Minibinder swaps against a bacterial alcohol dehydrogenase

Target, a bacterial alcohol dehydrogenase or one domain of it: MDKDLLKKWSAFNPVIINFGRGVRVDLKRELIGRQGIVVTSPRGKKQLKNDPVLGKIFVNNKQWLWIDDIQSNPEIVTLEKSILKFNNFTPEVVLAFGGGSVIDSAKVIAISMASKIYDIKKLLLDPDATNKRTIPLYAIPTTSGTGSETTPFATVWDHKDHRKYSLAGPAVYPYSAFVDSELTDGLPDLITVSTGLDAINQAAESIWNKNMTTLTEATAGRALKLGLTALHSLIKDPKDNNSRDDMAEASLLAGMAISQTRTSLCHSISYPLTTHFGIPHGLACAFTMPAVLRLNLSADDGRFIRLACLLNDNPKSTQYDLIKKFDALNKELCVSSHIKNFVGNIDQLLDLSIEMQTPGRSDNNLVSVDDSDIRNILKSSWG

Starting binder, the first parent sequence: DDDDDDEDDEEEFKEMDEAYKKFRKLAKKSEDKDDDDDDEDDKENREEAKKLYRKLMKFIEEFY

Predicted structure:
Amino acid sequence: MDKDLLKKWSAFNPVIINFGRGVRVDLKRELIGRQGIVVTSPRGKKQLKNDPVLGKIFVNNKQWLWIDDIQSNPEIVTLEKSILKFNNFTPEVVLAFGGGSVIDSAKVIAISMASKIYDIKKLLLDPDATNKRTIPLYAIPTTSGTGSETTPFATVWDHKDHRKYSLAGPAVYPYSAFVDSELTDGLPDLITVSTGLDAINQAAESIWNKNMTTLTEATAGRALKLGLTALHSLIKDPKDNNSRDDMAEASLLAGMAISQTRTSLCHSISYPLTTHFGIPHGLACAFTMPAVLRLNLSADDGRFIRLACLLNDNPKSTQYDLIKKFDALNKELCVSSHIKNFVGNIDQLLDLSIEMQTPGRSDNNLVSVDDSDIRNILKSSWG
Amino acid sequence: DDDDDDEDDEEEFKEMDEAYKKFRKLAKKSEDKDDDDDDEDDKENREEAKKLYRKLMKFIEEFY
């Protein structure tokens, strides 16, 4: 075995993680007497107000202001308008209650208010803004998918430029995360599937990653073991609370893994699928997951054999058994059929292949790829 | 007029879960075709799946 590949590495994740069903009860102690802003979506607002634990903290409380209209794929201009409504107000805390778009928006809002840089495009270009301490952000995910509650990344969009932008750096990390699977119990099945696929893909993407370490391999391996089993069970019984707990843990662990490795080729391919066709992020990432795995097997240093053995509880497992597991997942969830309902034919995907090479994403893939490799991945995934 | 939105959400979520289940069923039929003996039913199933899918995609955006 080649022990030198992962010999020296560093890791940093400052997030105070509170995990467990019902753990949100402890949030009240953190927030008593504090002045803050709640960042959420319209549905998140309704869920938060009706929550028997959290609703009493914020409803009819003048110490808390609300940015409660966050939409999916949040737009820079909309966020700027929301921030400017508070006229240079700097809250003591920011609280994010929602999915990945909500948490990402809250990260940007917190940094913007702390730095007093209200032009988000200028904020994105200011290296000092993302390296200094921000307003404490408490992240409360209501989906089990992006793991954004434990990452130093935030995505925002510019509809005028048709571009995705990423805010990244140590100040972007939340201060604390309260990962309470009870908040996911009522999620519709499609949300459960799409976000679960995102978590599974993020964990897998941290494994076929040039930046993989022994820490991230252990974290991602556990995330995949929990997530693959949990998602399969939730498809059959969405009321299985143990599987909700496992899916929430898988999402958290996947986020912790990619916080160190970043994502890789599946994510790089996925962004044009979302921007051009509106395909949900988790489905777009899952589309190419088996083909990207196949590509990376040529550079196996033992990591894929170890993963296969872990996922199958069988020391005789092979790379083929790993491929079978990911192929079966995509077939069970009809991932190719989802994509074919958005995209009329394979040529529409092939026309986007140049856009699918994203610096800092496709470059992380264990095997270096060019446009021809991406086109072959698309053809293989399309079937 | 108290909390009608909450009751509407439960019905909406149930409706969306029913639509998603139907979409998956139609999608599996399309993927599992081994013969071509009923092209008219296949076309009808694909069109129904597309209609369901558009409805589902608009719904999913509300959770991000």

All structures and effects reported here were predicted by a model, not measured.

The mutant R24E/E31D/L56K was expected to be a weaker binder than the parent sequence and was dropped. In binder helix 1, E24 lost the hydrogen bond to the backbone of target E332, and the shorter D31 lost the one to target S337. In helix 2, L56 had rested against target L190, whereas lysine found no steady partner. Any of these losses could have contributed.

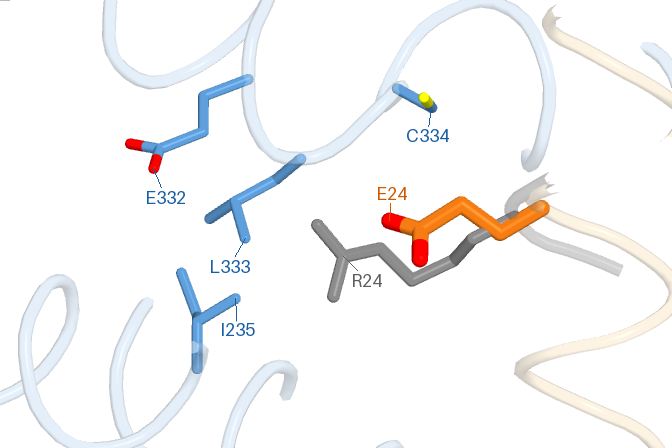
R24E near target E332, L333 and C334, with the old side chain gray, the new one orange and target residues blue. Here and below, any dashes link polar atoms that lie close in one sampled model; only those that persist from model to model count as bonds in the text.

F59M/E61S/Y64F left expected binding about the same and was not kept. M59 gave up the contact with target P188, while position 61 had hardly been involved. At the binder's C-terminus, F64 lay against target Q71 and S72 without the tyrosine's hydrogen bonds to target S101 and S194, which suggested that those bonds were dispensable or offset by new contacts.

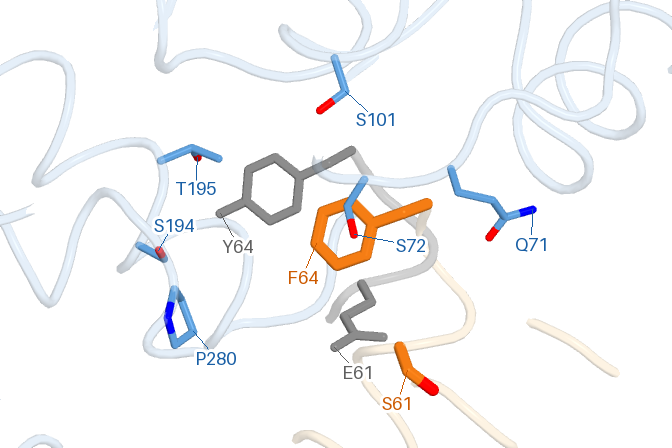
Y64F and E61S with target Q71, S72, S101 and S194.

With A49G/K50L/F63Q, a much weaker binder was expected, and the parent sequence stayed. The mutant could not be placed reliably on the target. Binder F63 had sat among target R43, L187, P188 and I191, a largely nonpolar patch that probably suited glutamine poorly. The other two positions had only grazed target N341, although glycine may also have loosened helix 2.

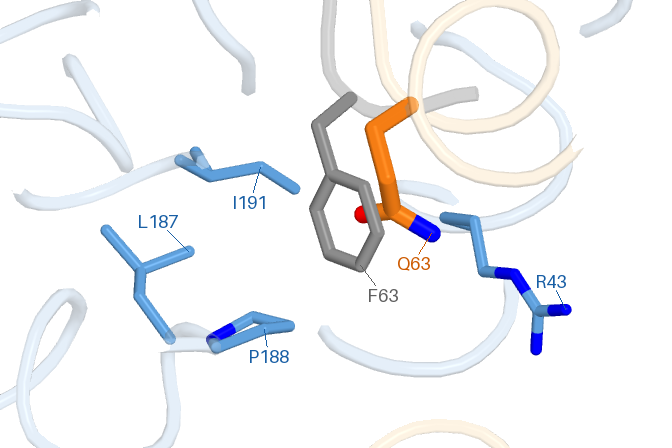
The F63Q site with target R43, L187, P188 and I191.

F13D/A27M/Y53M was expected to bind about as well as the parent sequence, which was retained. Binder D13 replaced an aromatic contact with target R43 by a salt bridge, and position 27 shifted from target C334 to S337. M53 still lay against target H338 and F342 without the tyrosine's hydrogen bond, so nonpolar bulk appeared to be enough there.

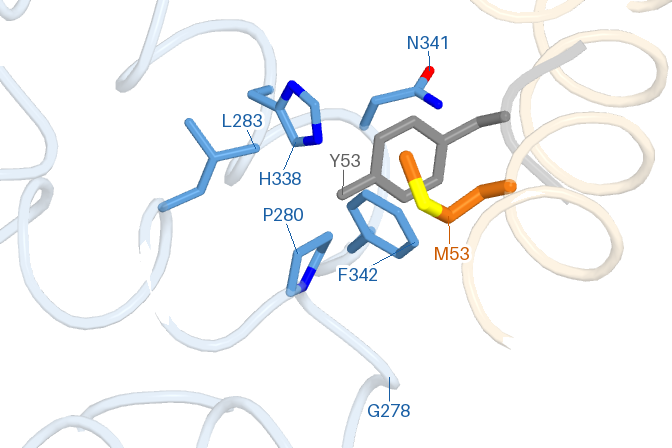
Y53M beside target H338, N341 and F342.

A49H/L56V was set aside as a predicted weaker binder. H49 made no lasting contact and V56 still touched target L190, so the local contacts explained little. Elsewhere, binder Y53, E62 and Y64 lost packing against target N341, R43 and S72, respectively. Valine favors helices less than leucine does and may have disturbed helix 2, but its effect was not separated from the histidine's.

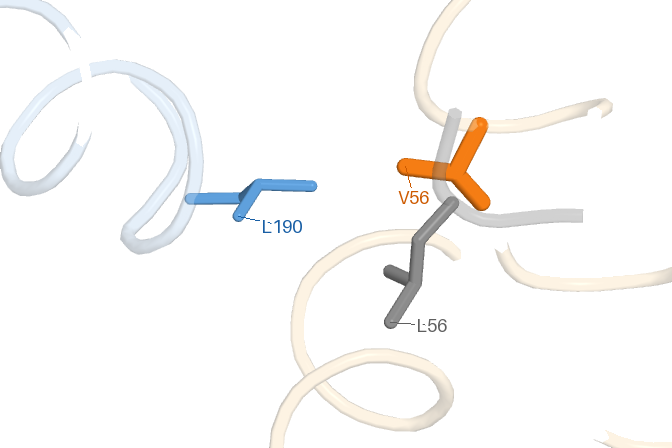
L56V next to target L190.

For E12F/Y20F/Y53L, the expectation was a much weaker binder, and the swaps were discarded. No trustworthy arrangement of the complex emerged. In the parent sequence, E12 had formed a salt bridge with target R43, Y20 had covered target D189, L190 and V193, and Y53 had hydrogen-bonded to target H338. A charge and two hydroxyls disappeared together, leaving the cause open.

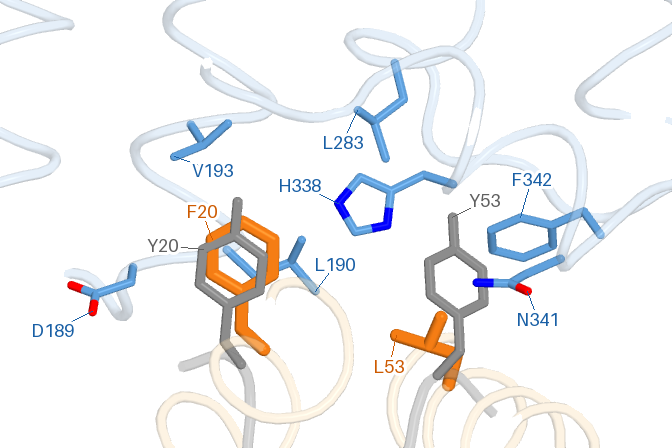
The Y20F and Y53L sites with target D189, L190, V193, H338 and F342.

D9Q/Y20P/F59Y was expected to be a far weaker binder and was rejected, its position on the target uncertain. Proline at binder position 20 removed a broad aromatic surface and probably disrupted helix 1, since it lacks a backbone amide hydrogen. D9Q also took away the charge that had paired with target R43 and K46, and F59Y added a hydroxyl to a ring that had touched target P188.

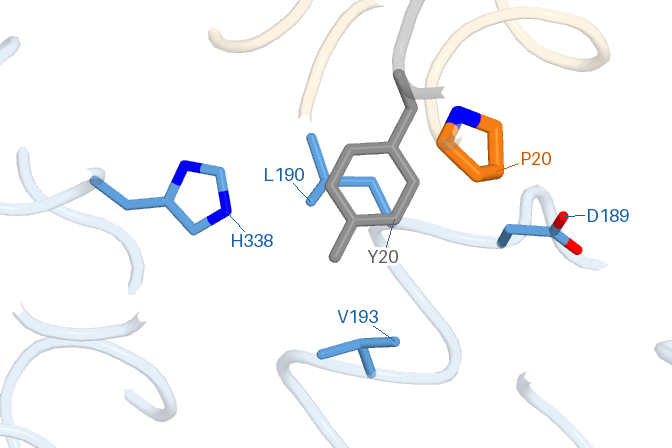
The Y20P site with target D189, L190, V193 and H338.

Y20V/L56M gave a much weaker predicted binder and was not carried forward. V20 reached only target L190, losing D189 and V193, while M56 preserved its contact with target L190. Along helix 1, binder F13, D17 and R24 also lost interactions. The missing ring at position 20 was the likelier cause, though neither swap was tested alone.

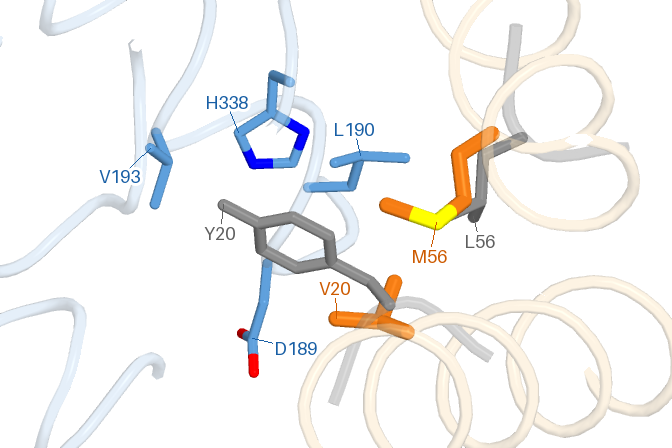
Y20V and L56M with target D189, L190, V193 and H338.

K28N/Y53L made no real difference to expected binding, so the parent sequence stood. Binder N28 only brushed target C334, but binder R24 picked up that contact. L53 still met target H338, N341 and F342. This tolerance of leucine suggested that the large loss with E12F/Y20F/Y53L had come mainly from position 12 or 20.

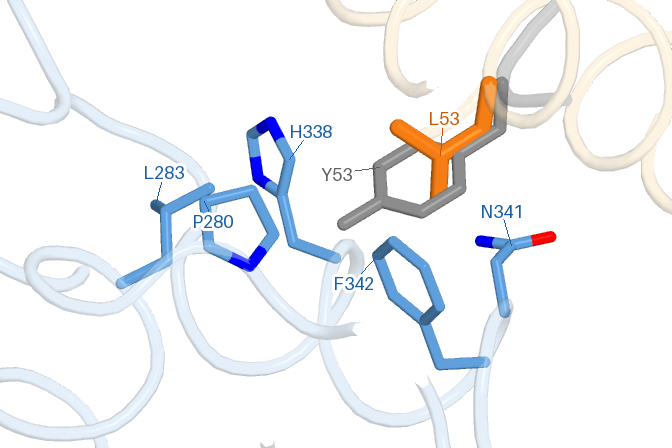
Y53L among target H338, N341 and F342.

The mutant F23S/D32Y/F63A was expected to bind far more weakly and was abandoned. Its modelled placement was too uncertain to interpret. It lacked the F23 ring that had leaned on target H338 and the F63 ring that had occupied the patch around target P188, whereas D32 had only skimmed target K331. As with F63Q, the loss of aromatic packing was a plausible reason.

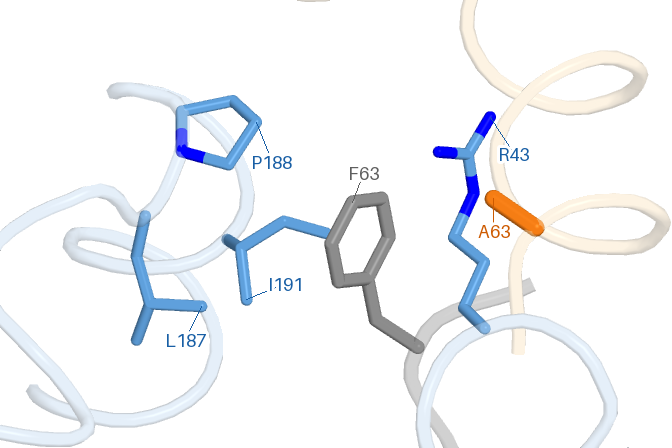
F63A, laid onto the parent sequence's pose, with target R43, L187, P188 and I191.

E31Q/Y64A was expected to be a stronger binder and became the parent sequence. Q31 traded the hydrogen bond to target S337 for one to the backbone of target K331, and also touched target C334. A64 settled against target I70 and Q71, and its backbone bonded to that of target G99 and V102 as well as S101. The small side chain may have let the binder's tail sit closer than tyrosine or phenylalanine had, although the gain belonged to the pair of swaps.

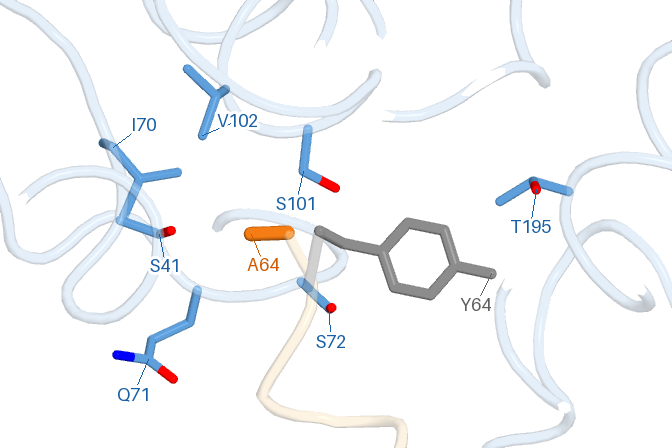
Y64A with target I70, Q71, S101 and V102.

M57L/I60M was predicted to bind much like the new parent sequence and was not adopted. In binder helix 2, L57 kept the contacts with target P280 and F342, and M60 kept those with target L190, I191 and P280. This hydrophobic surface seemed to accept different nonpolar side chains of similar size.

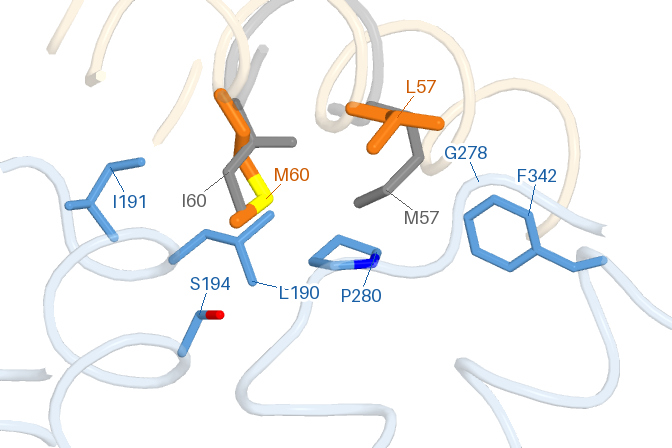
I60M and M57L with target L190, I191, P280 and F342.

From F23Y/F63Y a weaker binder was expected, and the parent sequence was unchanged. Y23 gained a hydrogen bond to target N341 but left target S337, and Y63 lost touch with target L187. Binder D5 and F13 also lost interactions with target K46 and R43, respectively. The added hydroxyls may have shifted the fit, but neither could be blamed individually.

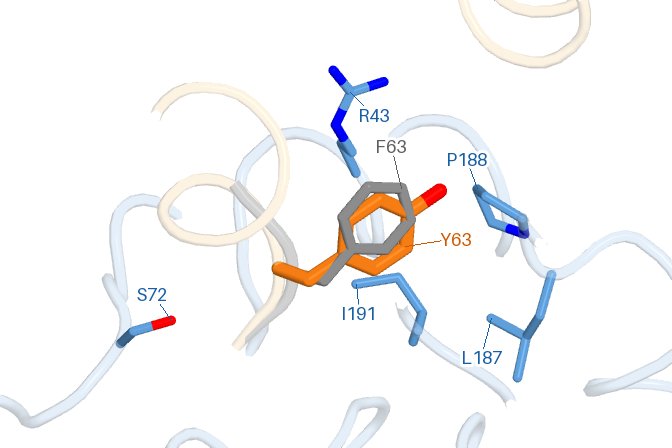
F63Y with target R43, S72, L187, P188 and I191.

D5Q/F23L was expected to be neither a stronger nor a weaker binder and was left out. Q5 stayed against target K46 without the earlier backbone hydrogen bond, and L23 held on to target H338 but not S337. Binder A27 gained contacts with both S337 and H338 of the target, perhaps compensating for the smaller side chain.

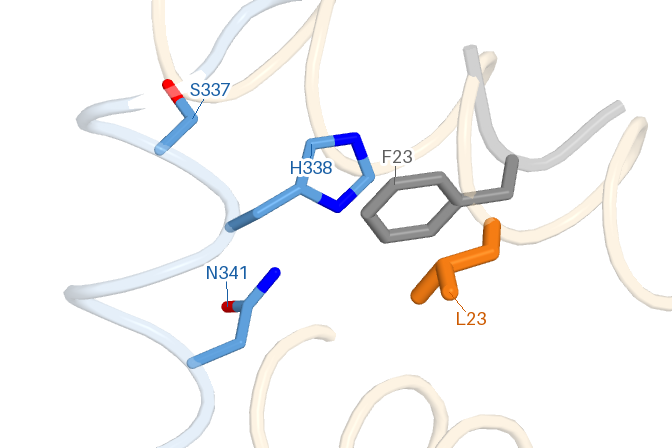
F23L near target S337, H338 and N341.

M16G/A27M/I60M was dropped as a much weaker predicted binder. The contacts did not explain this: position 16 had no steady partner before or after, M27 added target S337, M60 kept its neighbors, and only binder K28's contact with target E332 was lost. Because A27M and I60M had each appeared in neutral mutants, suspicion fell on the glycine, which may have destabilized helix 1.

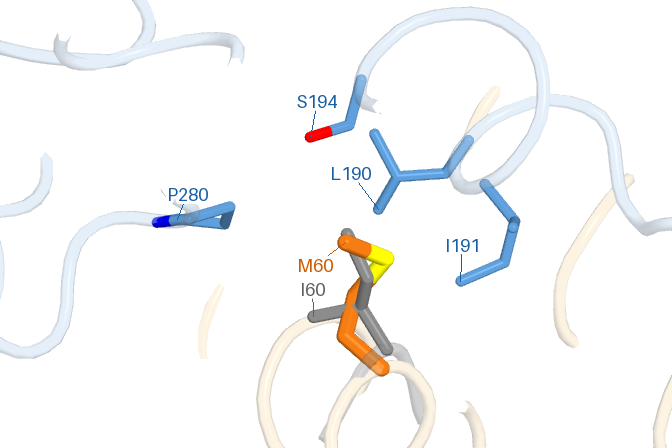
I60M with target L190, I191, S194 and P280.

With D17N/Y53M/F63Y, a stronger binder was expected, and all three swaps were kept. Binder D17 had placed a negative charge close to target D189. Asparagine removed that charge while preserving the hydrogen bond to the same residue's backbone. M53 lost its bonds to target H338 but stayed against N341 and F342, and binder Y20 gained a hydrogen bond to that histidine. Y63 covered target R43, L187, P188 and I191. Relief of charge repulsion was the likeliest explanation, since the other two swaps had appeared earlier without a gain, but D17N was never isolated.

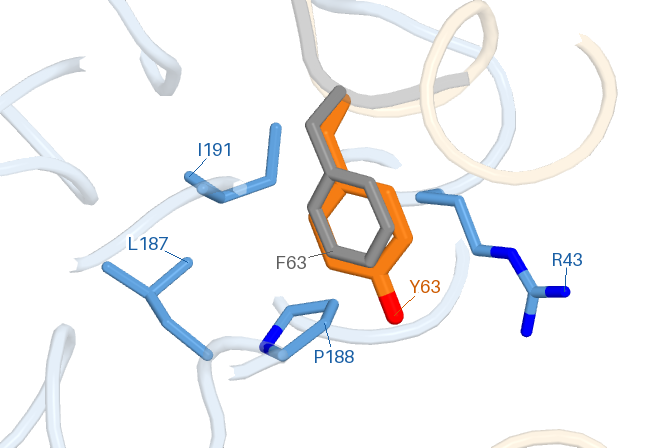
F63Y with target R43, L187, P188 and I191.

The best design overall carried D17N/E31Q/Y53M/F63Y/Y64A and was expected to be a much stronger binder than the starting sequence, with a confidently predicted interface.

Final binder: DDDDDDEDDEEEFKEMNEAYKKFRKLAKKSQDKDDDDDDEDDKENREEAKKLMRKLMKFIEEYA

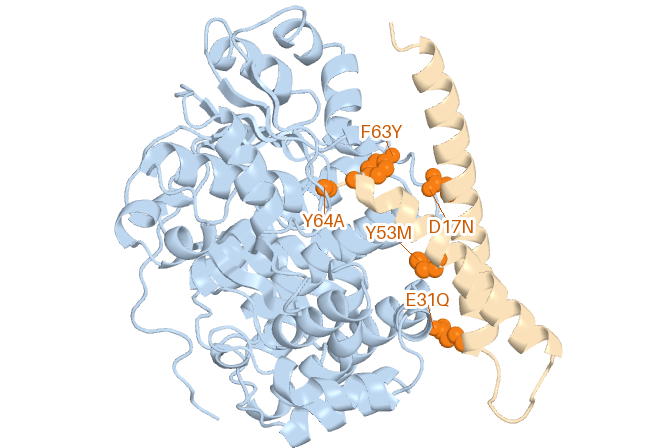
The final complex, with the target pale blue, the binder pale orange and the changed side chains as orange spheres.

The predictions favored a binder that covered the target's L187 to V193 stretch with large side chains: tyrosine at binder position 20, an aromatic ring at 63, and isoleucine or methionine at 60. Nonpolar bulk at binder positions 23, 53 and 57 suited the surface around target H338, F342 and P280, with some freedom in shape. Acidic residues at binder positions 6, 9, 12 and 62 paired with target R43 and K46. The gains came in mutants with a neutral amide at 17 beside target D189, or with glutamine at 31 and a small residue at 64 whose backbone could reach target G99, S101 and V102.

The predictions disfavored mutants that replaced binder Y20 or L56, removed the ring at 63, or put glycine or proline into a helix. Every mutant combined several swaps, so these preferences for single positions remained inferences.